Side-chain replacements in an antibody Fv modelled against the DNA/RNA-binding protein Alba

Target, Alba from Candidatus Heimdallarchaeota archaeon LC_3 (possibly a single domain): MQSESVLIGTKPLHSYILAAFTKFNENLCTKVILKARGRAISRCVDVAEIITKKYFKDIVDISDIRVSTVAINGNNISTIEIDLTRINHK

Starting Fv: VH: EVQLVESGGGLVKPGGSLRLSCAASGYTLGFDKFHWVRQAPGKGLEWIGYIMKYIGQIHYNEKFKTRFTISVDKAKNSAYLQMNSLRAEDTAVYYCTRETFEEFAVAYWGQGTLVTVSS VL: DIQMTQSPSSLSASVGDRVTITCRASEDIRNLLAWYQQKPGKVPKLLIYDASSLQTGVPSRFSGTGSGTDYTLTISSLQPEDVATYFCQQGFTASSTFGQGTKLEIK

This is the structural model for those sequences.
Amino acid sequence: MQSESVLIGTKPLHSYILAAFTKFNENLCTKVILKARGRAISRCVDVAEIITKKYFKDIVDISDIRVSTVAINGNNISTIEIDLTRINHK
Amino acid sequence: EVQLVESGGGLVKPGGSLRLSCAASGYTLGFDKFHWVRQAPGKGLEWIGYIMKYIGQIHYNEKFKTRFTISVDKAKNSAYLQMNSLRAEDTAVYYCTRETFEEFAVAYWGQGTLVTVSS
Amino acid sequence: DIQMTQSPSSLSASVGDRVTITCRASEDIRNLLAWYQQKPGKVPKLLIYDASSLQTGVPSRFSGTGSGTDYTLTISSLQPEDVATYFCQQGFTASSTFGQGTKLEIK
């Protein structure tokens, strides 16, 4: 299993950080994709920054960021995906 | 109930070494970070470094990286601070602390152990 | 590294006064800011985390506000037992850093 996703919603930020920890350390993923839409986008960025600047400093980096729009119930909603990838030599 | 107990402080001459211990009890495992923090008499708090047991990560304040080493004994649920080449300015109370994952902040402080470096 | 600067370094106030202490970070710390109280001869105690969340058991006269780089601890009505040194700390990066402290005294 090389990559897995975490959907960012309204839970406390530490819940999403824990989910990412589990995927990196227990599921042995090399990539975790953080996904969010609408008002959760800023929270997704916060989760990515805390993981890479605090908990997985020098272990995991942001490797890609993708933005898009999806239609949900007739409304266009902004989306983000942030790839968190293990640094190869650490 | 989480308890953190520091030990190993004392009087040492400049250039000497000490090893501080931090024994944790109350089964506080997982994603929390355990920090060493010191406070010189009448001064502020100075962060030394941490260990995060879940992933074995150790990170240092660059000021101390060449003289101080953090280590763990997983079997005894204990962390250590090895201090070498001690100087008078290292005189301080040394705290073992626990940063909780839920608060992103240090919620638990030990009582501290005094290290005095003097001739 | 993120530098944390507290203001003022010391202050004196009367019982019942509204007291404010500020903390400025050198970079945006995403509201991951904690306030600690250290009474004379005691170990530090967590008061506020996440800039504005009150720790269990802390009196409601304490509050925190701020965002980005600028944060404030407020004591709405100073009490005699609030004599202490107050520290801020950023929890955003691995290199956790403390402010230099603010000593609060009663006139």

The site is largely helical. On the target it comprises a mostly hydrophobic patch (Leu13, His14, Ile17, Leu18, Phe21, Ile50 and Tyr55), the polar or charged Asn25, Glu26, Asp46, Glu49, Lys53 and Lys54, and the loop residues Lys57 to Ile59. Numbering is sequential along each chain, not by an antibody scheme. All structures and binding outcomes are computed predictions, not measurements. Each trial is compared with the baseline, the best design up to that point.

Trial 1. For heavy-chain F31L+E103R, binding is predicted to improve. In CDR-H1, Phe31 lies against target Leu18 and Phe21, whereas Leu31 meets Phe21 and Tyr55. Position 103, in CDR-H3, has no persistent contact as either residue, and heavy-chain Lys33 stops packing against target Lys54. Leucine may fit the aromatic patch better, but its effect cannot be separated from the charge reversal. Both replacements enter the baseline.

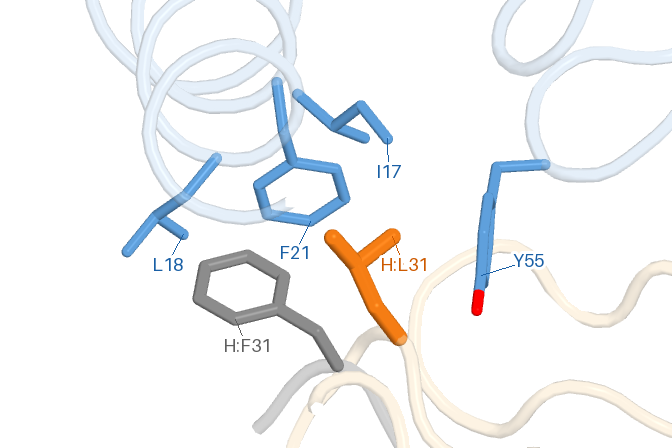
Heavy-chain F31L beside target Ile17, Leu18, Phe21 and Tyr55, with the old side chain gray, the new one orange and target residues blue. Each close-up shows one of several predicted models, with close polar atoms joined by dashes; the discussion ignores those that don't recur across predictions.

Trial 2. The predicted affinity of light-chain G91L is essentially unaltered. This CDR-L3 position hydrogen-bonds to target Lys54 through its backbone, which leucine does as well as glycine. Elsewhere, gains at target Glu26 and Glu49 may offset lost heavy-chain packing on Lys54 and Tyr55. The baseline keeps Gly91.

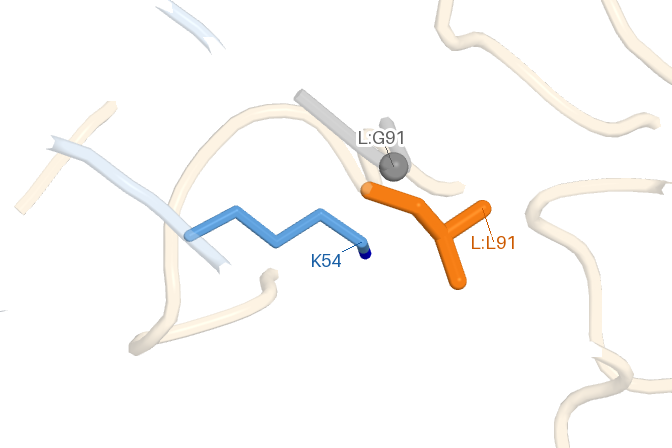
Light-chain G91L beside target Lys54.

Trial 3. Under heavy-chain T100V, the interface is predicted to become far weaker. Thr100, in CDR-H3, has no lasting contact with the target, yet the variant cannot be placed on the site with confidence. Valine has nearly the shape of threonine without its hydroxyl, and the contacts do not explain so large a change. Thr100 stays.

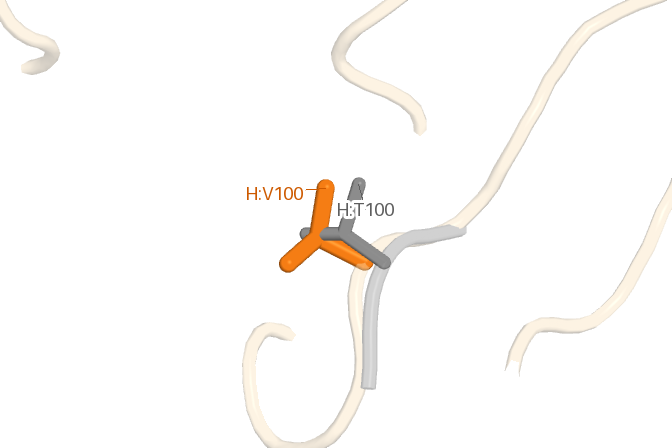
Heavy-chain T100V, with no target residue near enough to draw.

Trial 4. With heavy-chain F101L + light-chain R30G, modelled binding worsens sharply. In the baseline, Phe101 of CDR-H3 sits among target His14, Ile17, Leu18 and Tyr55, while Arg30 of CDR-L1 forms salt bridges with target Asp46 and Glu49. The variant yields no reliable binding geometry. Glycine cannot form these salt bridges, a plausible cause, although leucine may also fit poorly. Neither replacement is kept.

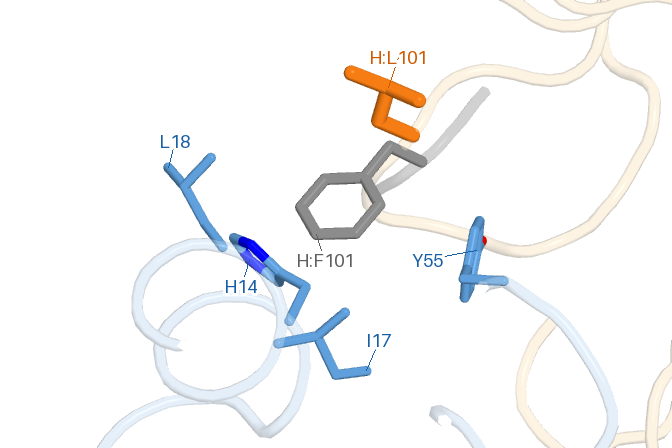
Heavy-chain F101L, laid onto the earlier design's pose, with target His14, Ile17, Leu18 and Tyr55.

Trial 5. The expected affinity of heavy-chain F101I is improved. Ile101 reaches the same target residues as phenylalanine (His14, Ile17, Leu18 and Tyr55), so an aromatic ring appears unnecessary here. Heavy-chain Phe104 shifts its packing from target Lys54 to Ile50, and heavy-chain Lys33 loses a hydrogen bond to the backbone of Lys54. The compact, beta-branched side chain may let CDR-H3 settle more closely onto the hydrophobic patch. Ile101 joins the baseline.

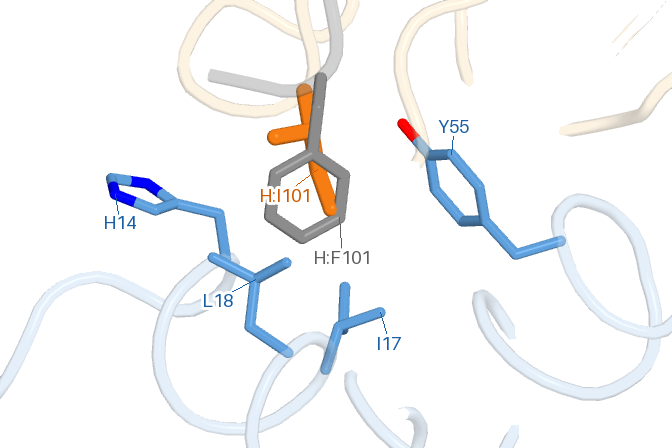
Heavy-chain F101I among target His14, Ile17, Leu18 and Tyr55.

Trial 6. Under heavy-chain K33S + light-chain R30K, the modelled interface becomes neither stronger nor weaker. Lys30 preserves the salt bridges to target Asp46 and Glu49, suggesting that either cation can serve. In CDR-H1, Ser33 removes a positive charge from beside target Lys54 but also gives up packing on Lys54 and Tyr55. Elsewhere, heavy-chain Glu99 gains a hydrogen bond to target Tyr55, and heavy-chain Gln57 loses one to the target backbone. These effects may cancel, and the baseline is unchanged.

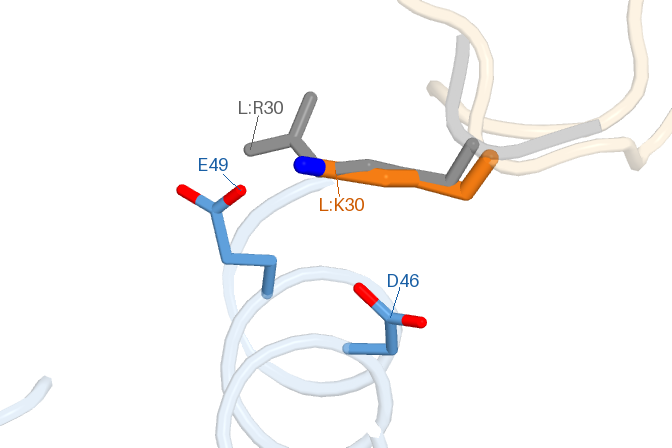
Light-chain R30K beside target Asp46 and Glu49.

Trial 7. For heavy-chain G30P+G56L, computed binding improves. Neither glycine has a stable contact with the target. Pro30, in CDR-H1, now rests against target Phe21, while Leu56, in CDR-H2, remains out of contact. Proline offers a nonpolar ring to the aromatic side chain, and replacing either glycine could stiffen its loop, so the gain cannot be assigned to one alone. Both are carried forward.

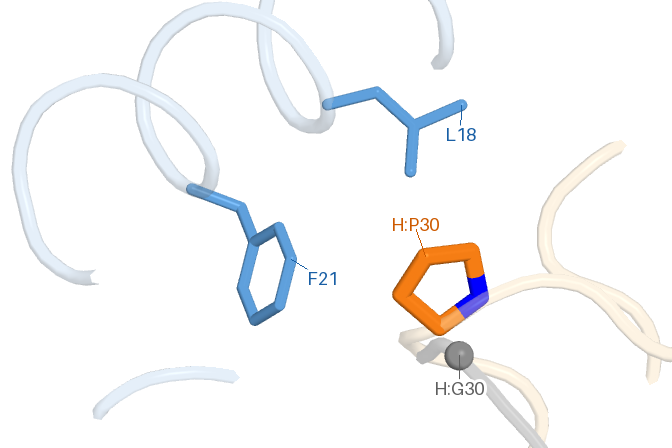
Heavy-chain G30P beside target Leu18 and Phe21.

Trial 8. Predicted affinity for heavy-chain T28S is about the same. Neither threonine nor serine engages the target from this CDR-H1 position, so the lost methyl group probably matters little. Thr28 is retained.

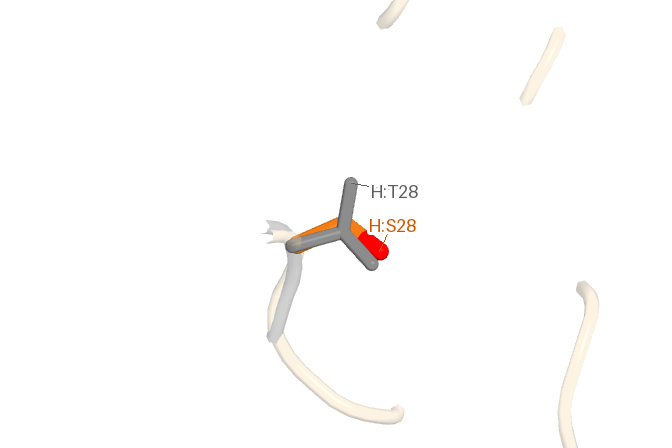
Heavy-chain T28S, with no target residue within drawing range.

Trial 9. Under light-chain T93S+A94I, the interface is expected to become weaker. In CDR-L3, Thr93 only grazes target Lys53 and Lys54, and Ser93 grazes just Lys54. Ile94 still packs against target Lys57 but lacks the backbone-to-backbone hydrogen bond that Ala94 makes with Lys53. Heavy-chain His59 also loses its contact with target Lys57. The bulkier isoleucine may hold the backbones apart, though the serine could contribute. Both are discarded.

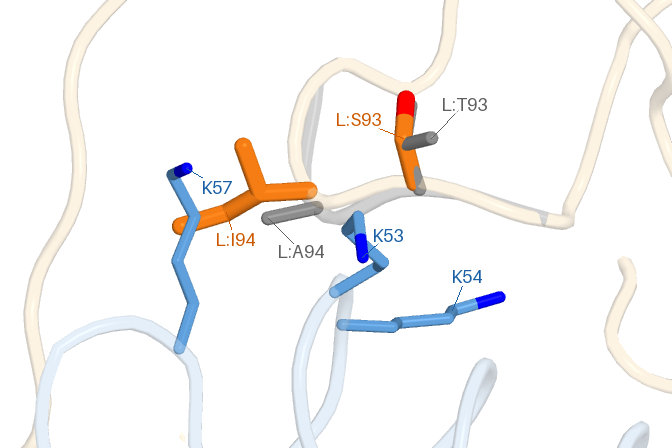
Light-chain T93S+A94I beside target Lys53, Lys54 and Lys57.

Trial 10. With heavy-chain M52L, predicted binding holds. Methionine and leucine both lie against target Tyr55 from CDR-H2, and their similar size and nonpolar character apparently make them interchangeable here. The baseline keeps Met52.

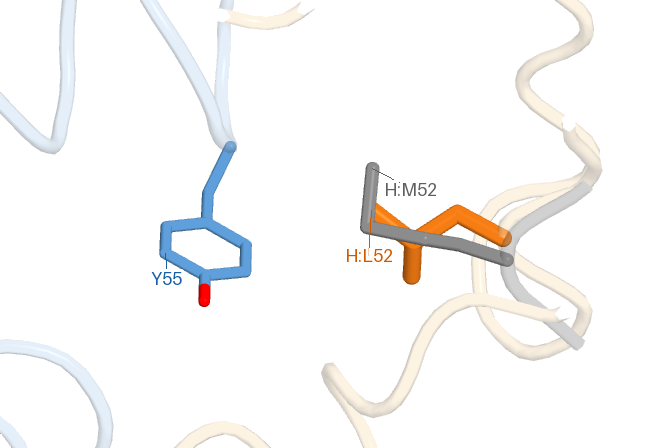
Heavy-chain M52L beside target Tyr55.

Trial 11. The computed affinity of light-chain G91Q is largely unaltered. Gln91 keeps the backbone hydrogen bond to target Lys54 and adds one through its side chain, while heavy-chain Phe104 loses contact with target Ile50. A bond to an otherwise hydrated lysine may be worth little. Together with G91L, this suggests that the backbone does the useful work at this position. Gly91 remains.

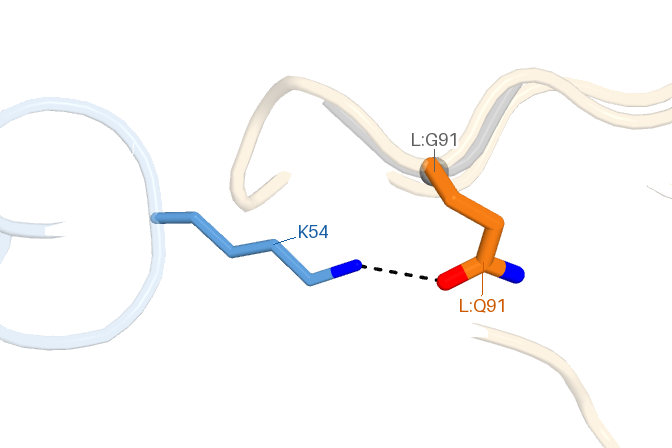
Light-chain G91Q beside target Lys54.

Trial 12. Under light-chain Q55H, the predicted interface is neither stronger nor weaker. This CDR-L2 position makes no sustained contact with the target as either residue. Heavy-chain His59 loses its packing on target Lys57, apparently at little cost. The replacement is not adopted.

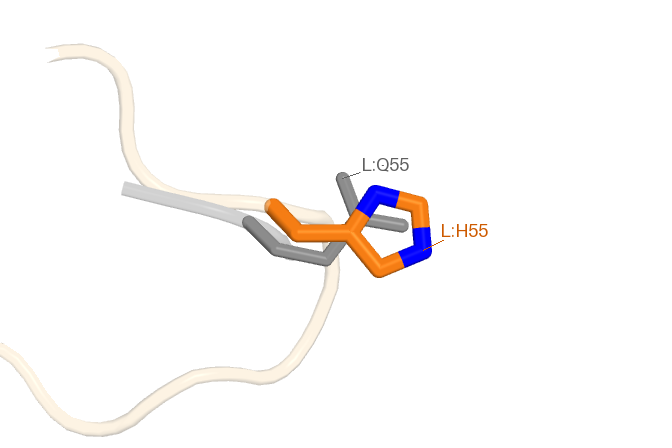
Light-chain Q55H, with no target residue close enough to show.

Trial 13. For heavy-chain K33L, binding is predicted to improve. Lys33 packs against target Lys54 and Tyr55 but places its positive charge close to that of Lys54. Leu33 removes the like charge and keeps the Tyr55 contact. In addition, heavy-chain Leu31 reaches target Ile17, and heavy-chain Tyr54 packs on target Phe21 and hydrogen-bonds to Glu26. Serine, tested alongside light-chain R30K, also removed the charge but brought no gain, so the benefit probably requires nonpolar bulk as well. Leu33 enters the baseline.

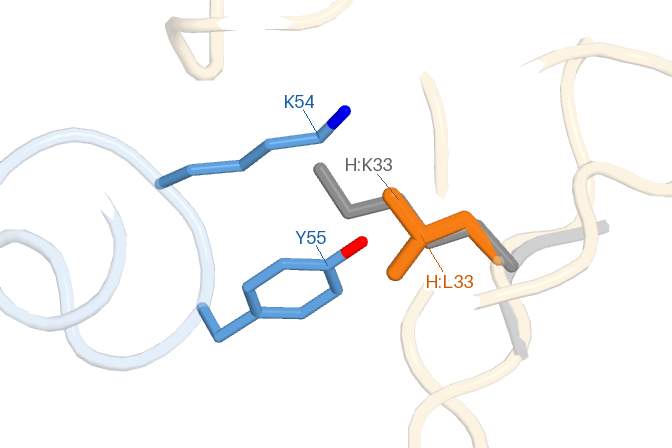
Heavy-chain K33L beside target Lys54 and Tyr55.

Trial 14. Expected affinity for light-chain L32Q is compromised. Gln32, in CDR-L1, still touches target Ile50, but a polar amide is probably a poorer partner than leucine for that hydrocarbon side chain. Nearby, light-chain Arg30 loses its salt bridge to target Glu49, and heavy-chain Tyr54 also loses its hydrogen bond to target Glu26. Leu32 stays.

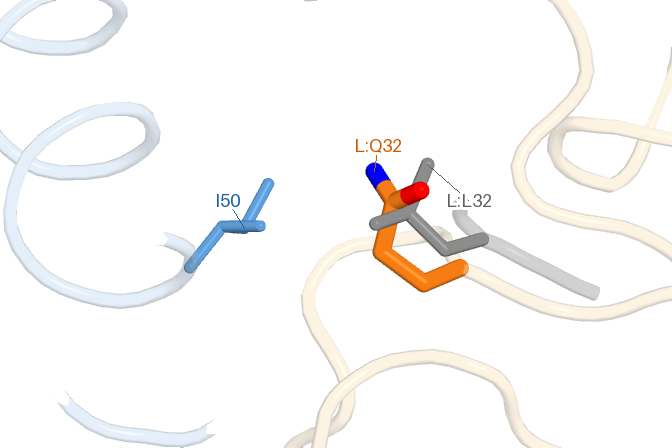
Light-chain L32Q beside target Ile50.

Trial 15. Under heavy-chain Q57K+T100V, the modelled interface becomes neither stronger nor weaker. In CDR-H2, the new lysine keeps glutamine's packing on target Ile59 and adds a hydrogen bond to the backbone of target Lys57. Val100, like threonine, has no persistent contact. The large predicted loss of trial 3 does not recur, so the effect of valine seems to depend on context, whether the accompanying lysine or the replacements adopted since. The baseline is unchanged.

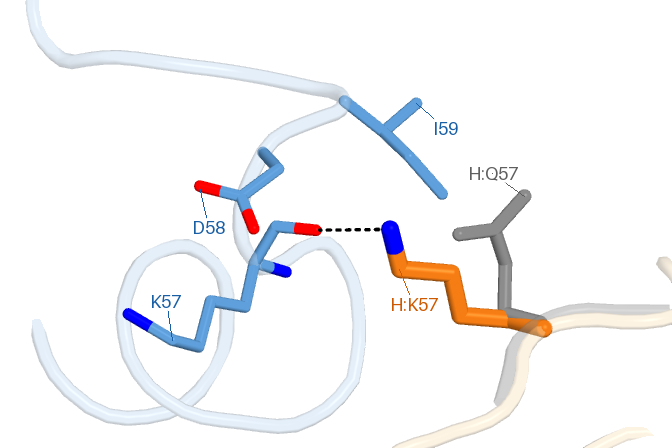
Heavy-chain Q57K beside target Lys57, Asp58 and Ile59.

Trial 16. With heavy-chain K53P, computed binding holds. Neither residue engages the target from this CDR-H2 position, and the loop appears to accept both the lost charge and the backbone constraint. Lys53 is retained.

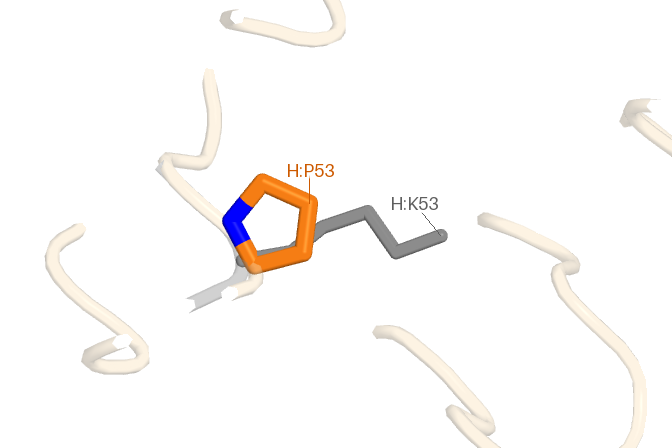
Heavy-chain K53P, with no target residue near enough to draw.

The best design overall is that of trial 13, carrying heavy-chain G30P+F31L+K33L+G56L+F101I+E103R with the original light chain. It is predicted to bind far better than the starting Fv, and its interface is modelled with confidence.

Final Fv: VH: EVQLVESGGGLVKPGGSLRLSCAASGYTLPLDLFHWVRQAPGKGLEWIGYIMKYILQIHYNEKFKTRFTISVDKAKNSAYLQMNSLRAEDTAVYYCTRETIERFAVAYWGQGTLVTVSS VL: DIQMTQSPSSLSASVGDRVTITCRASEDIRNLLAWYQQKPGKVPKLLIYDASSLQTGVPSRFSGTGSGTDYTLTISSLQPEDVATYFCQQGFTASSTFGQGTKLEIK

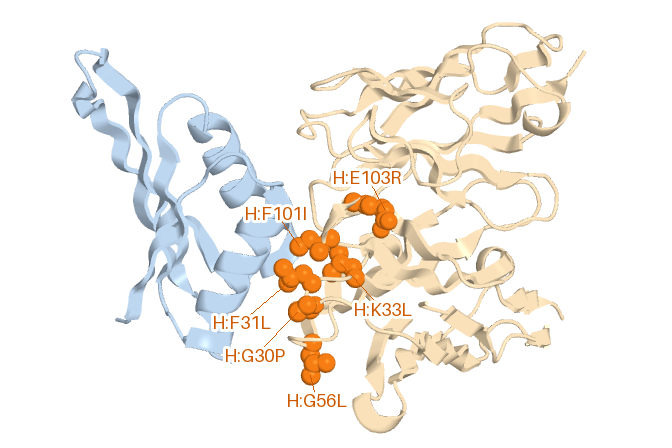
The final complex, with the target pale blue, the Fv pale orange and side chains that differ from the start as orange spheres.

The predictions favor nonpolar coverage of target His14, Ile17, Leu18, Phe21 and Tyr55. The heavy chain provides it through aliphatic side chains at 31, 33 and 101, methionine or leucine at 52, and Pro30, Ile55 and Phe104, with Tyr54 also hydrogen-bonding to target Glu26. Target Ile50 is covered by heavy-chain Phe104 and light-chain Phe92 and Leu32, the last preferred to glutamine.

Around this core, the models favor complementary charge: arginine or lysine at light-chain 30 for target Asp46 and Glu49, and heavy-chain Glu99, never varied here, for target Lys54. The backbone of light-chain 91 and 94 bonds to target Lys54 and Lys53, respectively. Position 91 accepts varied side chains, whereas 94 is probably best kept small. The predictions argue against a positive charge beside target Lys54, a polar group against Ile50, and probably the removal of the cation at light-chain 30. Replacements outside the contact surface are mostly neutral in the models, although heavy-chain 100 shows that such a position can still matter in some backgrounds.